# Side-chain replacements in a minibinder against a Corynebacterium thioesterase

Our target was a thioesterase from Corynebacterium.

Target sequence: MKIHVPLELRWSDQDANNHVNNVTIVTLLEEVRVRAPKDITDGLRVVRTLEVRYDGELTYGQPVDGYAWISKVDNTSYEVSHELVQNQEVKVFATTIIVALDPDTRRPTPVKGLTDGLP

Starting minibinder sequence: GRVYFKDLNPDDYEWPVLFVDPGFSSARELLRAAQRRLGRPIRRFRVWVDDETGYAYLRVRKRRRHQ

Folding the sequences together gives this model.
């Protein structure tokens, strides 16, 4: 299930060509991840990999919708996919590989929070 | 700080940048440095941490060659 994060661009997010620069877009992707409701339980998590593809440009003055979802679950890691959508088109796609770590040993440990979804 | 790029000519690389507590801030730094060195926007990239060294690396990915 995709988690929706509405984003509001500032005028200063644009460069001289009325497009949001690629580094600022990484900030928007981080915003999507931080603002998404937490449904993952406690534990030490680190981002091991980030991949970003820019398929189109974002402009000020139009709504931007961020989406995030868990797209793969492995034993000690999981993948989170992200989209930034403007004018009904996916402009940016990104994936992260997140590794669950034991807080004492810092070694990879089984992903627990994704299997404890029942209150 | 130095940036290491596996998909670029090795003669153009600087020493790796340490990527200890990653997330999006390290990706921003590497992307900014890579675009500055290449002189153009990067349209696809991957950042990862090498488990042995703890360094973060950025790889410039080609856009799809789909016709």
């Amino acid at each position: 299930m995709k988690i929706h994060v509405p984003l509001e661009l500032r005028w200063s997010d644009q460069d001289a060509n009325n497009h949001v620069n690629n580094v600022t877009i990484v900030t928007l992707l981080e915003e999507v991840r931080v603002r998404a409701p937490k449904d993952i339980t406690d534990g030490l998590r680190v981002v091991r990999t980030l991949e970003v593809r820019y398929d189109g440009e974002l402009t000020y003055g139009q709504p931007v919708d961020g989406y995030a979802w868990i797209s793969k679950v492995d034993n000690t890691s999981y993948e989170v996919s992200h989209e930034l959508v403007q004018n009904q088109e996916v402009k940016v796609f990104a994936t992260t590989i997140i590794v669950a770590l034991d807080p004492d040993t810092r070694r990879p440990t089984p992903v627990k929070g994704l299997t404890d979804g029942l209150p | 700080g130095r940036v290491y790029f596996k998909d670029l000519n090795p003669d153009d690389y600087e020493w790796p940048v340490l990527f200890v507590d990653p997330g999006f801030s390290s990706a921003r730094e590497l992307l900014r440095a890579a675009q500055r060195r290449l002189g153009r926007p990067i349209r696809r990239f991957r950042v990862w941490v090498d488990d042995e060294t703890g360094y973060a690396y950025l790889r410039v990915r080609k856009r799809r060659r789909h016709q």

Every structure and binding outcome here was computed rather than measured.

## Trial 1: P41R

We begin in a binder loop, where P41, which only grazed the target's N22, became arginine. Predicted affinity rose, and P41R entered the running best.

The arginine formed a hydrogen bond with target N22 and a salt bridge with target E57. Further away, binder R28 gained a hydrogen bond to target T27. A long, charged side chain can reach partners that proline cannot, which may have helped in this design, although the adjustments elsewhere could also have contributed.

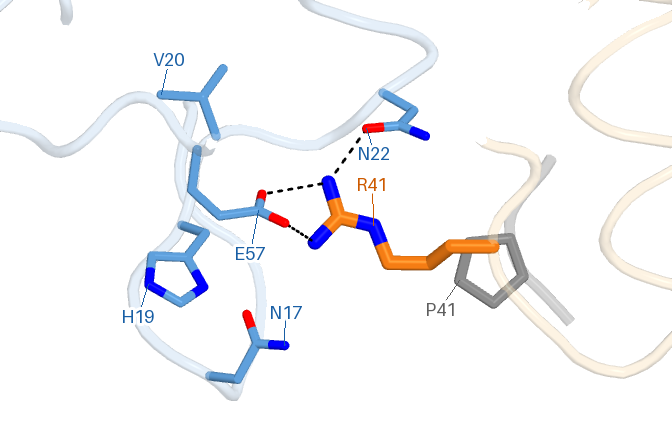
P41R near target N22 and E57, with the old side chain in gray, the new one in orange and target residues in blue. Here and below, any dashes link polar atoms that lie close in one sampled model; the description keeps to bonds found in a majority of the models.

## Trial 2: Q35L

In the binder's first helix, Q35 made a hydrogen bond to target N22, and here it became leucine. The replacement was predicted to destabilize the complex severely, so the running best stood.

Leucine settled against target V23, but the bond to N22 disappeared, as did the one from binder R41. Leucine has roughly glutamine's size without its amide, and a nonpolar contact apparently could not make up for the polar ones.

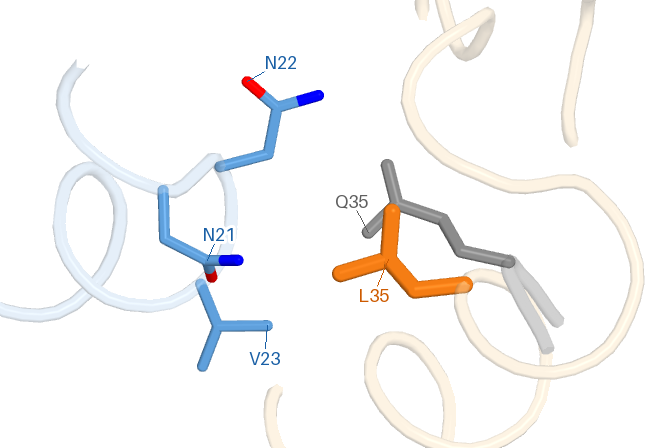
Q35L beside target N21, N22 and V23.

## Trial 3: P22W/R28H

Now consider a pair. Binder P22, in a loop, brushed target V47. Binder R28, in the first helix, lay against target V23 and V26, with a hydrogen bond to T27 and a salt bridge to E30. With tryptophan and histidine in their places, the modelled interface deteriorated, and neither was kept.

The tryptophan found no lasting partner. The histidine touched target V23, V26 and T27 without the polar bonds, and binder F24 lost contact with target V26, L29 and E30. That loosened packing may explain the result, but we cannot assign it to either replacement alone.

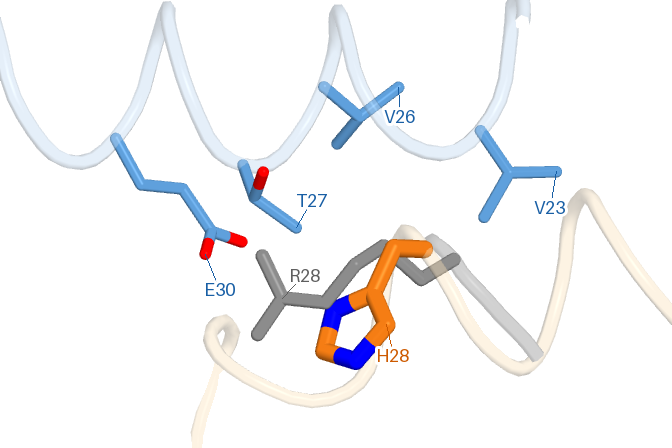
R28H with target V23, V26, T27 and E30.

## Trial 4: D12Y/G23L

Neither D12, in the binder's second strand, nor G23, in its first helix, had a steady contact with the target. They became tyrosine and leucine. Predicted affinity increased, and both were carried forward.

The tyrosine made no steady contact either, but the leucine lay along the target strand at V47, R48, T49 and L50. Covering that surface with a nonpolar side chain, where glycine offered none, seemed the likelier source of the gain, though this trial alone could not separate the two.

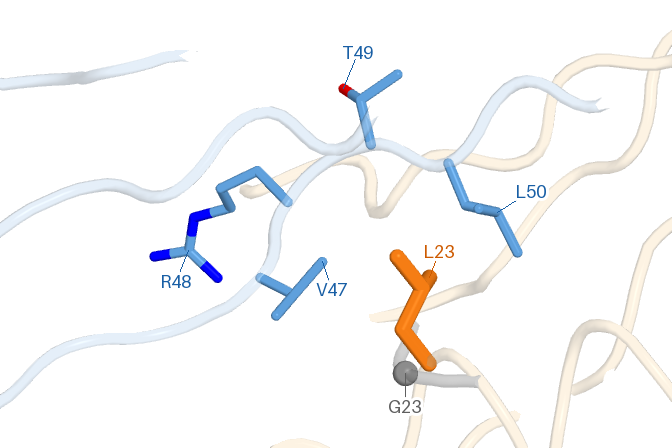
G23L with target V47, R48, T49 and L50.

## Trial 5: F24D/F45K

Here two binder phenylalanines became aspartate and lysine. F24, in the first helix, rested against target L29, E30, R33, L50 and T96. F45, in the third strand, touched target V52 and Y54 and paired with the V52 backbone. The combination was predicted to be strongly deleterious and was dropped.

The binder could no longer be placed reliably, leaving no new contacts to interpret. Putting charges against largely nonpolar surfaces is costly, and the aspartate might also have been repelled by target E30. Each replacement's share remained unknown.

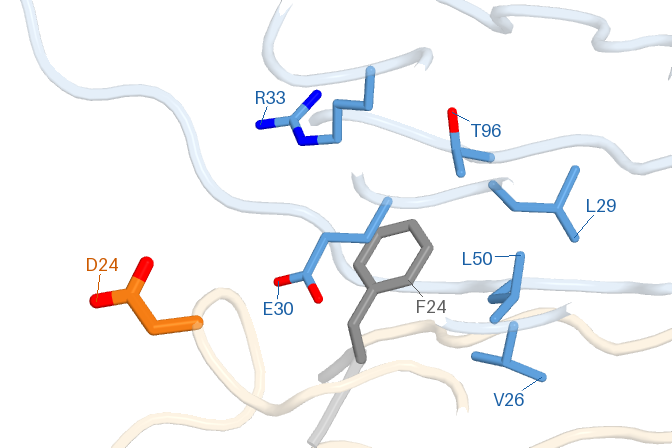
F24D, with the variant laid onto the earlier design's pose, among target V26, L29, E30, R33, L50 and T96.

## Trial 6: L23N

Binder L23, the helix residue covering target V47 through L50, next became asparagine. Predicted affinity fell sharply, and leucine stayed.

Asparagine lost those strand contacts and only skimmed target E30, while the salt bridge from binder R61 to target E51 also went. Since the two side chains are similar in size, the likely problem was polarity: an amide gains little from leaving water unless it finds hydrogen-bond partners.

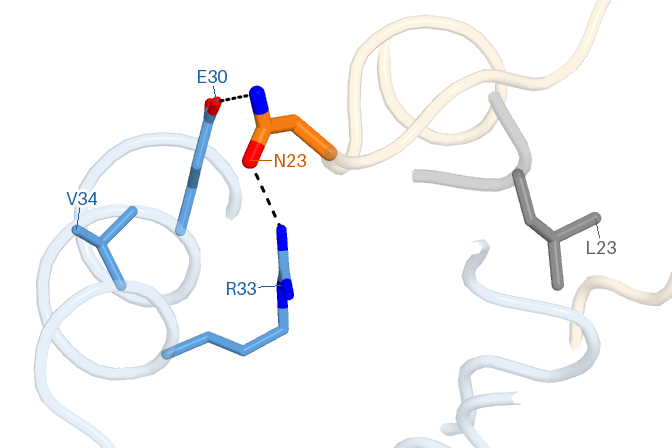
L23N, with the old binder laid onto the new pose, near target E30, R33 and V34.

## Trial 7: Q35V

Back at binder Q35, the helix residue hydrogen-bonded to target N22, the replacement this time was valine. It was predicted to destabilize the complex and was not retained.

Valine made no sustained contact. Binder R41 lost its links to target N22 and E57, and the backbone of binder I42 lost its hydrogen bond to N22. Taken with Q35L, this suggested that glutamine helped organize a small polar network around that target asparagine.

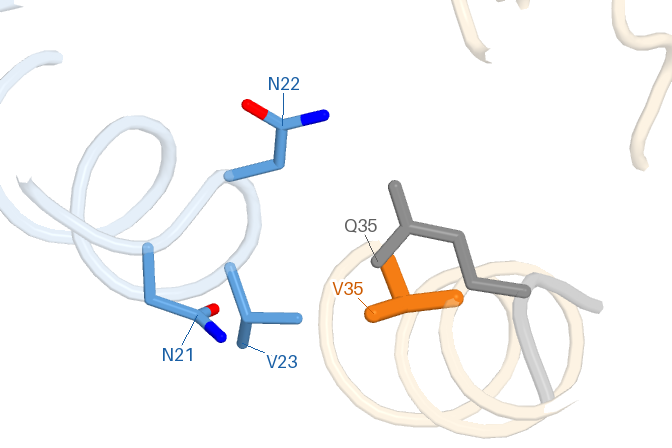
Q35V beside target N21, N22 and V23.

## Trial 8: L23G

This trial returned binder L23, lying along target V47 through L50, to glycine while leaving binder Y12 in place. Predicted affinity decreased, so the running best was unchanged.

Glycine kept only glancing contact with target V47 and L50. Because this replacement isolated position 23, it supported the idea that leucine's packing had driven the gain in trial 4. Notice, too, that having no side chain here cost less than having asparagine.

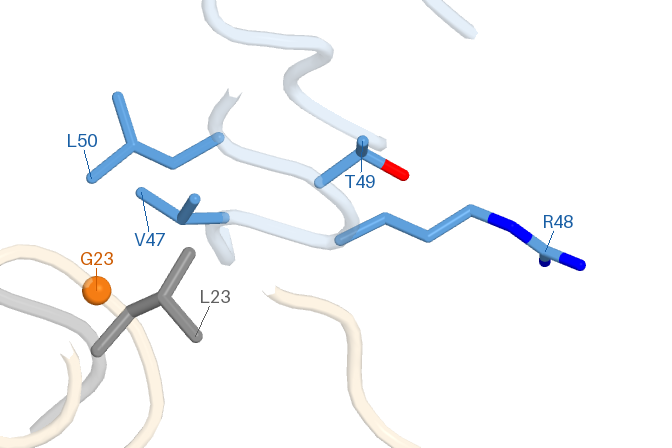
L23G with target V47, R48, T49 and L50.

## Trial 9: L23V

The same binder leucine, with the same contacts along target V47 through L50, then became valine. The replacement was predicted to be neutral, and the running best kept leucine.

Valine still met target V47 and L50, though no longer R48 or T49. We can infer that contact with the hydrophobic residues was what mattered, and that a smaller aliphatic side chain could supply it.

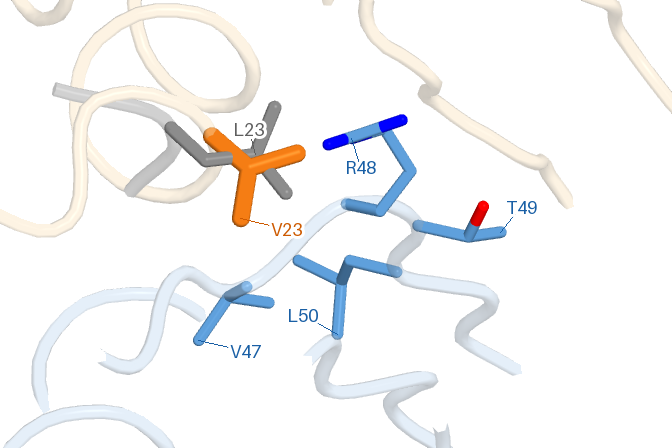
L23V with target V47, R48, T49 and L50.

## Trial 10: R32V

Further along the helix, binder R32 leaned on target V23 and was replaced by valine. Predicted affinity held about steady, and the replacement was not adopted.

Valine touched the same target residue. Elsewhere, binder Y13 met target L44, and binder R63 formed a salt bridge with target D55. The arginine at position 32 had probably contributed through its hydrocarbon stem, with little need for its charge.

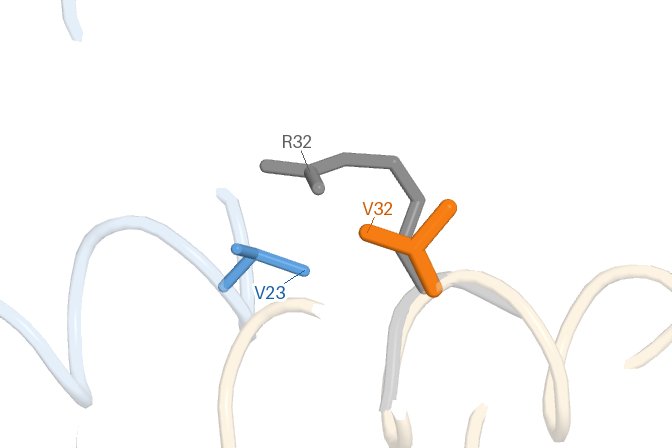
R32V beside target V23.

## Trial 11: V47H

The binder's own V47, in its third strand, was joined to target L50 by backbone hydrogen bonding. When it became histidine, the modelled interface deteriorated greatly, and valine was retained.

The backbone bond survived, but the binder shifted on the target, and binder L23 lost contact with target V47, R48 and T49. New links, including a salt bridge from binder R40 to target D15, did not compensate. Valine is compact and favors strands, and the larger, more polar ring probably could not fit without moving the binder.

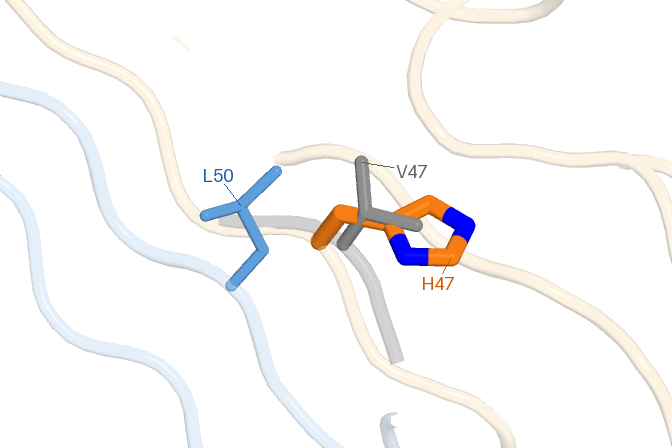
V47H in the binder beside target L50.

## Trial 12: P16R

Binder P16 sat in the second strand with no steady target contact, and it became arginine. The modelled interface improved, and P16R joined the running best.

The arginine had no steady target contact either. Binder F45 gained contact with target V26, but binder W48 lost target T49, binder R61 lost its salt bridge to target E51, and binder R44 approached the like charge of target R53. These mixed changes did not explain the gain. Proline suits strands poorly, so an effect on the binder's own fold was one possibility.

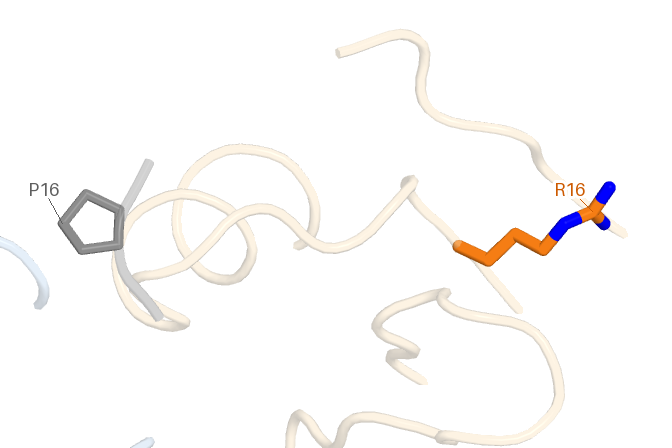
P16R, with the old binder laid onto the new pose and no target residue close enough to be drawn.

## Trial 13: R40Y/R41P

In the loop before the binder's third strand, R40 had no regular target partner, while R41 formed a salt bridge with target E57. They became tyrosine and proline. Predicted affinity scarcely moved, and the running best kept both arginines.

Tyrosine made no lasting contact, and proline merely brushed target N22. Despite trial 1, then, the salt bridge appeared dispensable in this design. The intervening replacements may have reduced its value, or the tyrosine may have offset its loss indirectly.

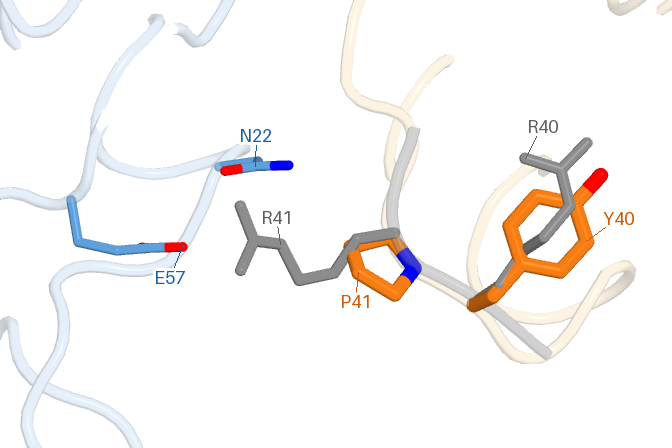
R40Y/R41P with target N22 and E57.

## Trial 14: R28K

Recall that binder R28 reached from the helix to target V23 and V26, hydrogen-bonded to T27 and formed a salt bridge with E30. Changing it to lysine left the modelled interface about as favorable as before, and arginine stayed.

Lysine preserved everything except the salt bridge. That suggested that a long stem across the valines and a polar tip reaching target T27 were enough, and that losing the E30 bridge was unlikely to explain trial 3 by itself.

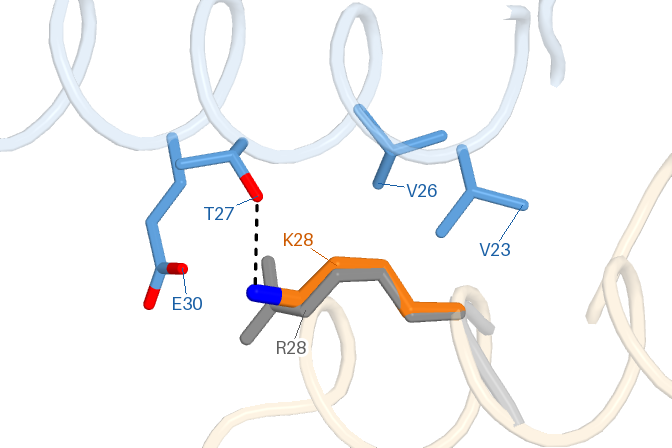
R28K with target V23, V26, T27 and E30.

## Trial 15: A27S

Next door in the helix, binder A27 made slight contact with target V26 and L50 and became serine. This was predicted to be neutral and was not carried forward.

Serine touched the same residues just as lightly. Its hydroxyl was presumably small enough to be accommodated, but it found no hydrogen bond to the target.

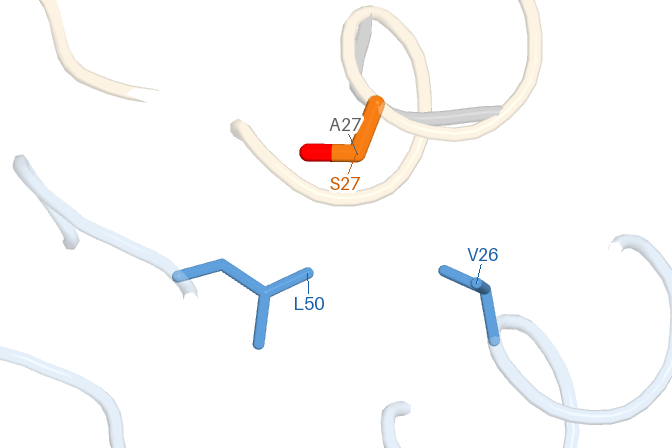
A27S near target V26 and L50.

## Trial 16: R41K/F45Q

Binder R41, in the loop, was paired with target E57. Binder F45, in the third strand, lay against target V26, V52 and Y54 and bonded to the V52 backbone. With lysine and glutamine in their places, predicted affinity was essentially unchanged, and so the running best stood.

Lysine formed salt bridges with target D15 and E57. Glutamine kept the backbone bond and traded the ring's packing for a hydrogen bond to target Y54, while binder R44 lost its close approach to the like-charged target R53. These changes may have balanced the lost packing, but F45Q was never tested alone.

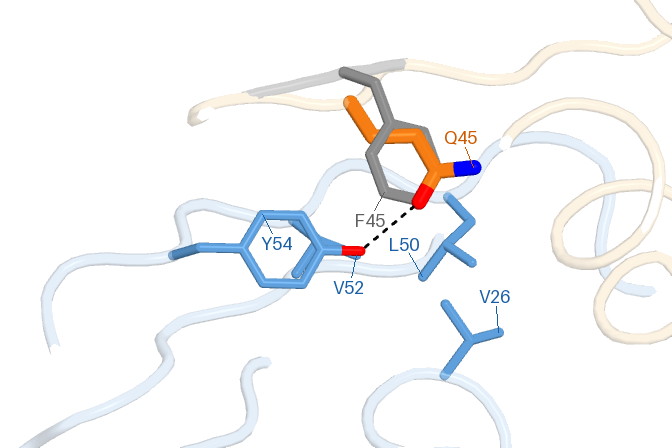
F45Q with target V26, L50, V52 and Y54.

## The overall best design

The best design emerged from trial 12 and carried D12Y/P16R/G23L/P41R. Its predicted affinity was far above that of the start, and its interface was modelled with confidence.

Final minibinder sequence: GRVYFKDLNPDYYEWRVLFVDPLFSSARELLRAAQRRLGRRIRRFRVWVDDETGYAYLRVRKRRRHQ

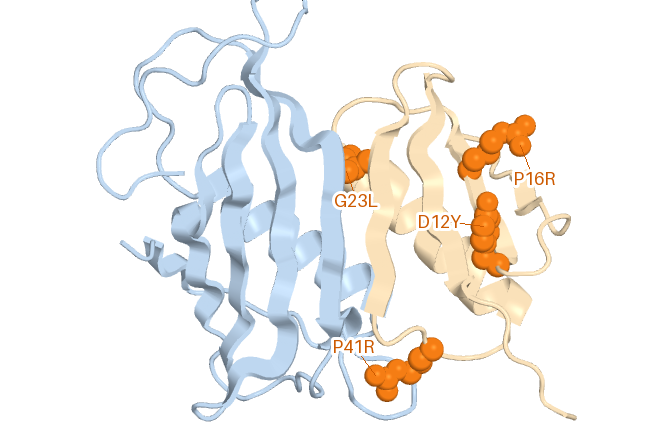
The whole final complex, with the target in pale blue, the binder in pale orange and the side chains that differ from the start as orange spheres.

## What this target wants from a binder

The predictions favored a binder that paired its backbone with a target strand and laid a helix alongside. Binder R43, F45, V47 and V49 bonded to the backbone of target Y54, V52, L50 and R48, respectively. Compact valine suited binder position 47, while position 45 accepted phenylalanine or, together with R41K, glutamine. Binder R44 and D51 added salt bridges to target E51 and R48, though neither was varied.

On the binder's helix, the predictions favored leucine or valine at position 23 to cover target V47 and L50, arginine or lysine at 28 to reach target T27, and glutamine at 35 to bond with target N22. Binder F24 appeared central to the packing, although it was never replaced alone. Binder positions 27, 32 and 41 were more forgiving, and arginine was preferred to proline at 16, away from the target.

The choices they argued against were asparagine or glycine at binder position 23, aliphatic side chains at 35, histidine at 47, and the pairs P22W/R28H and F24D/F45K.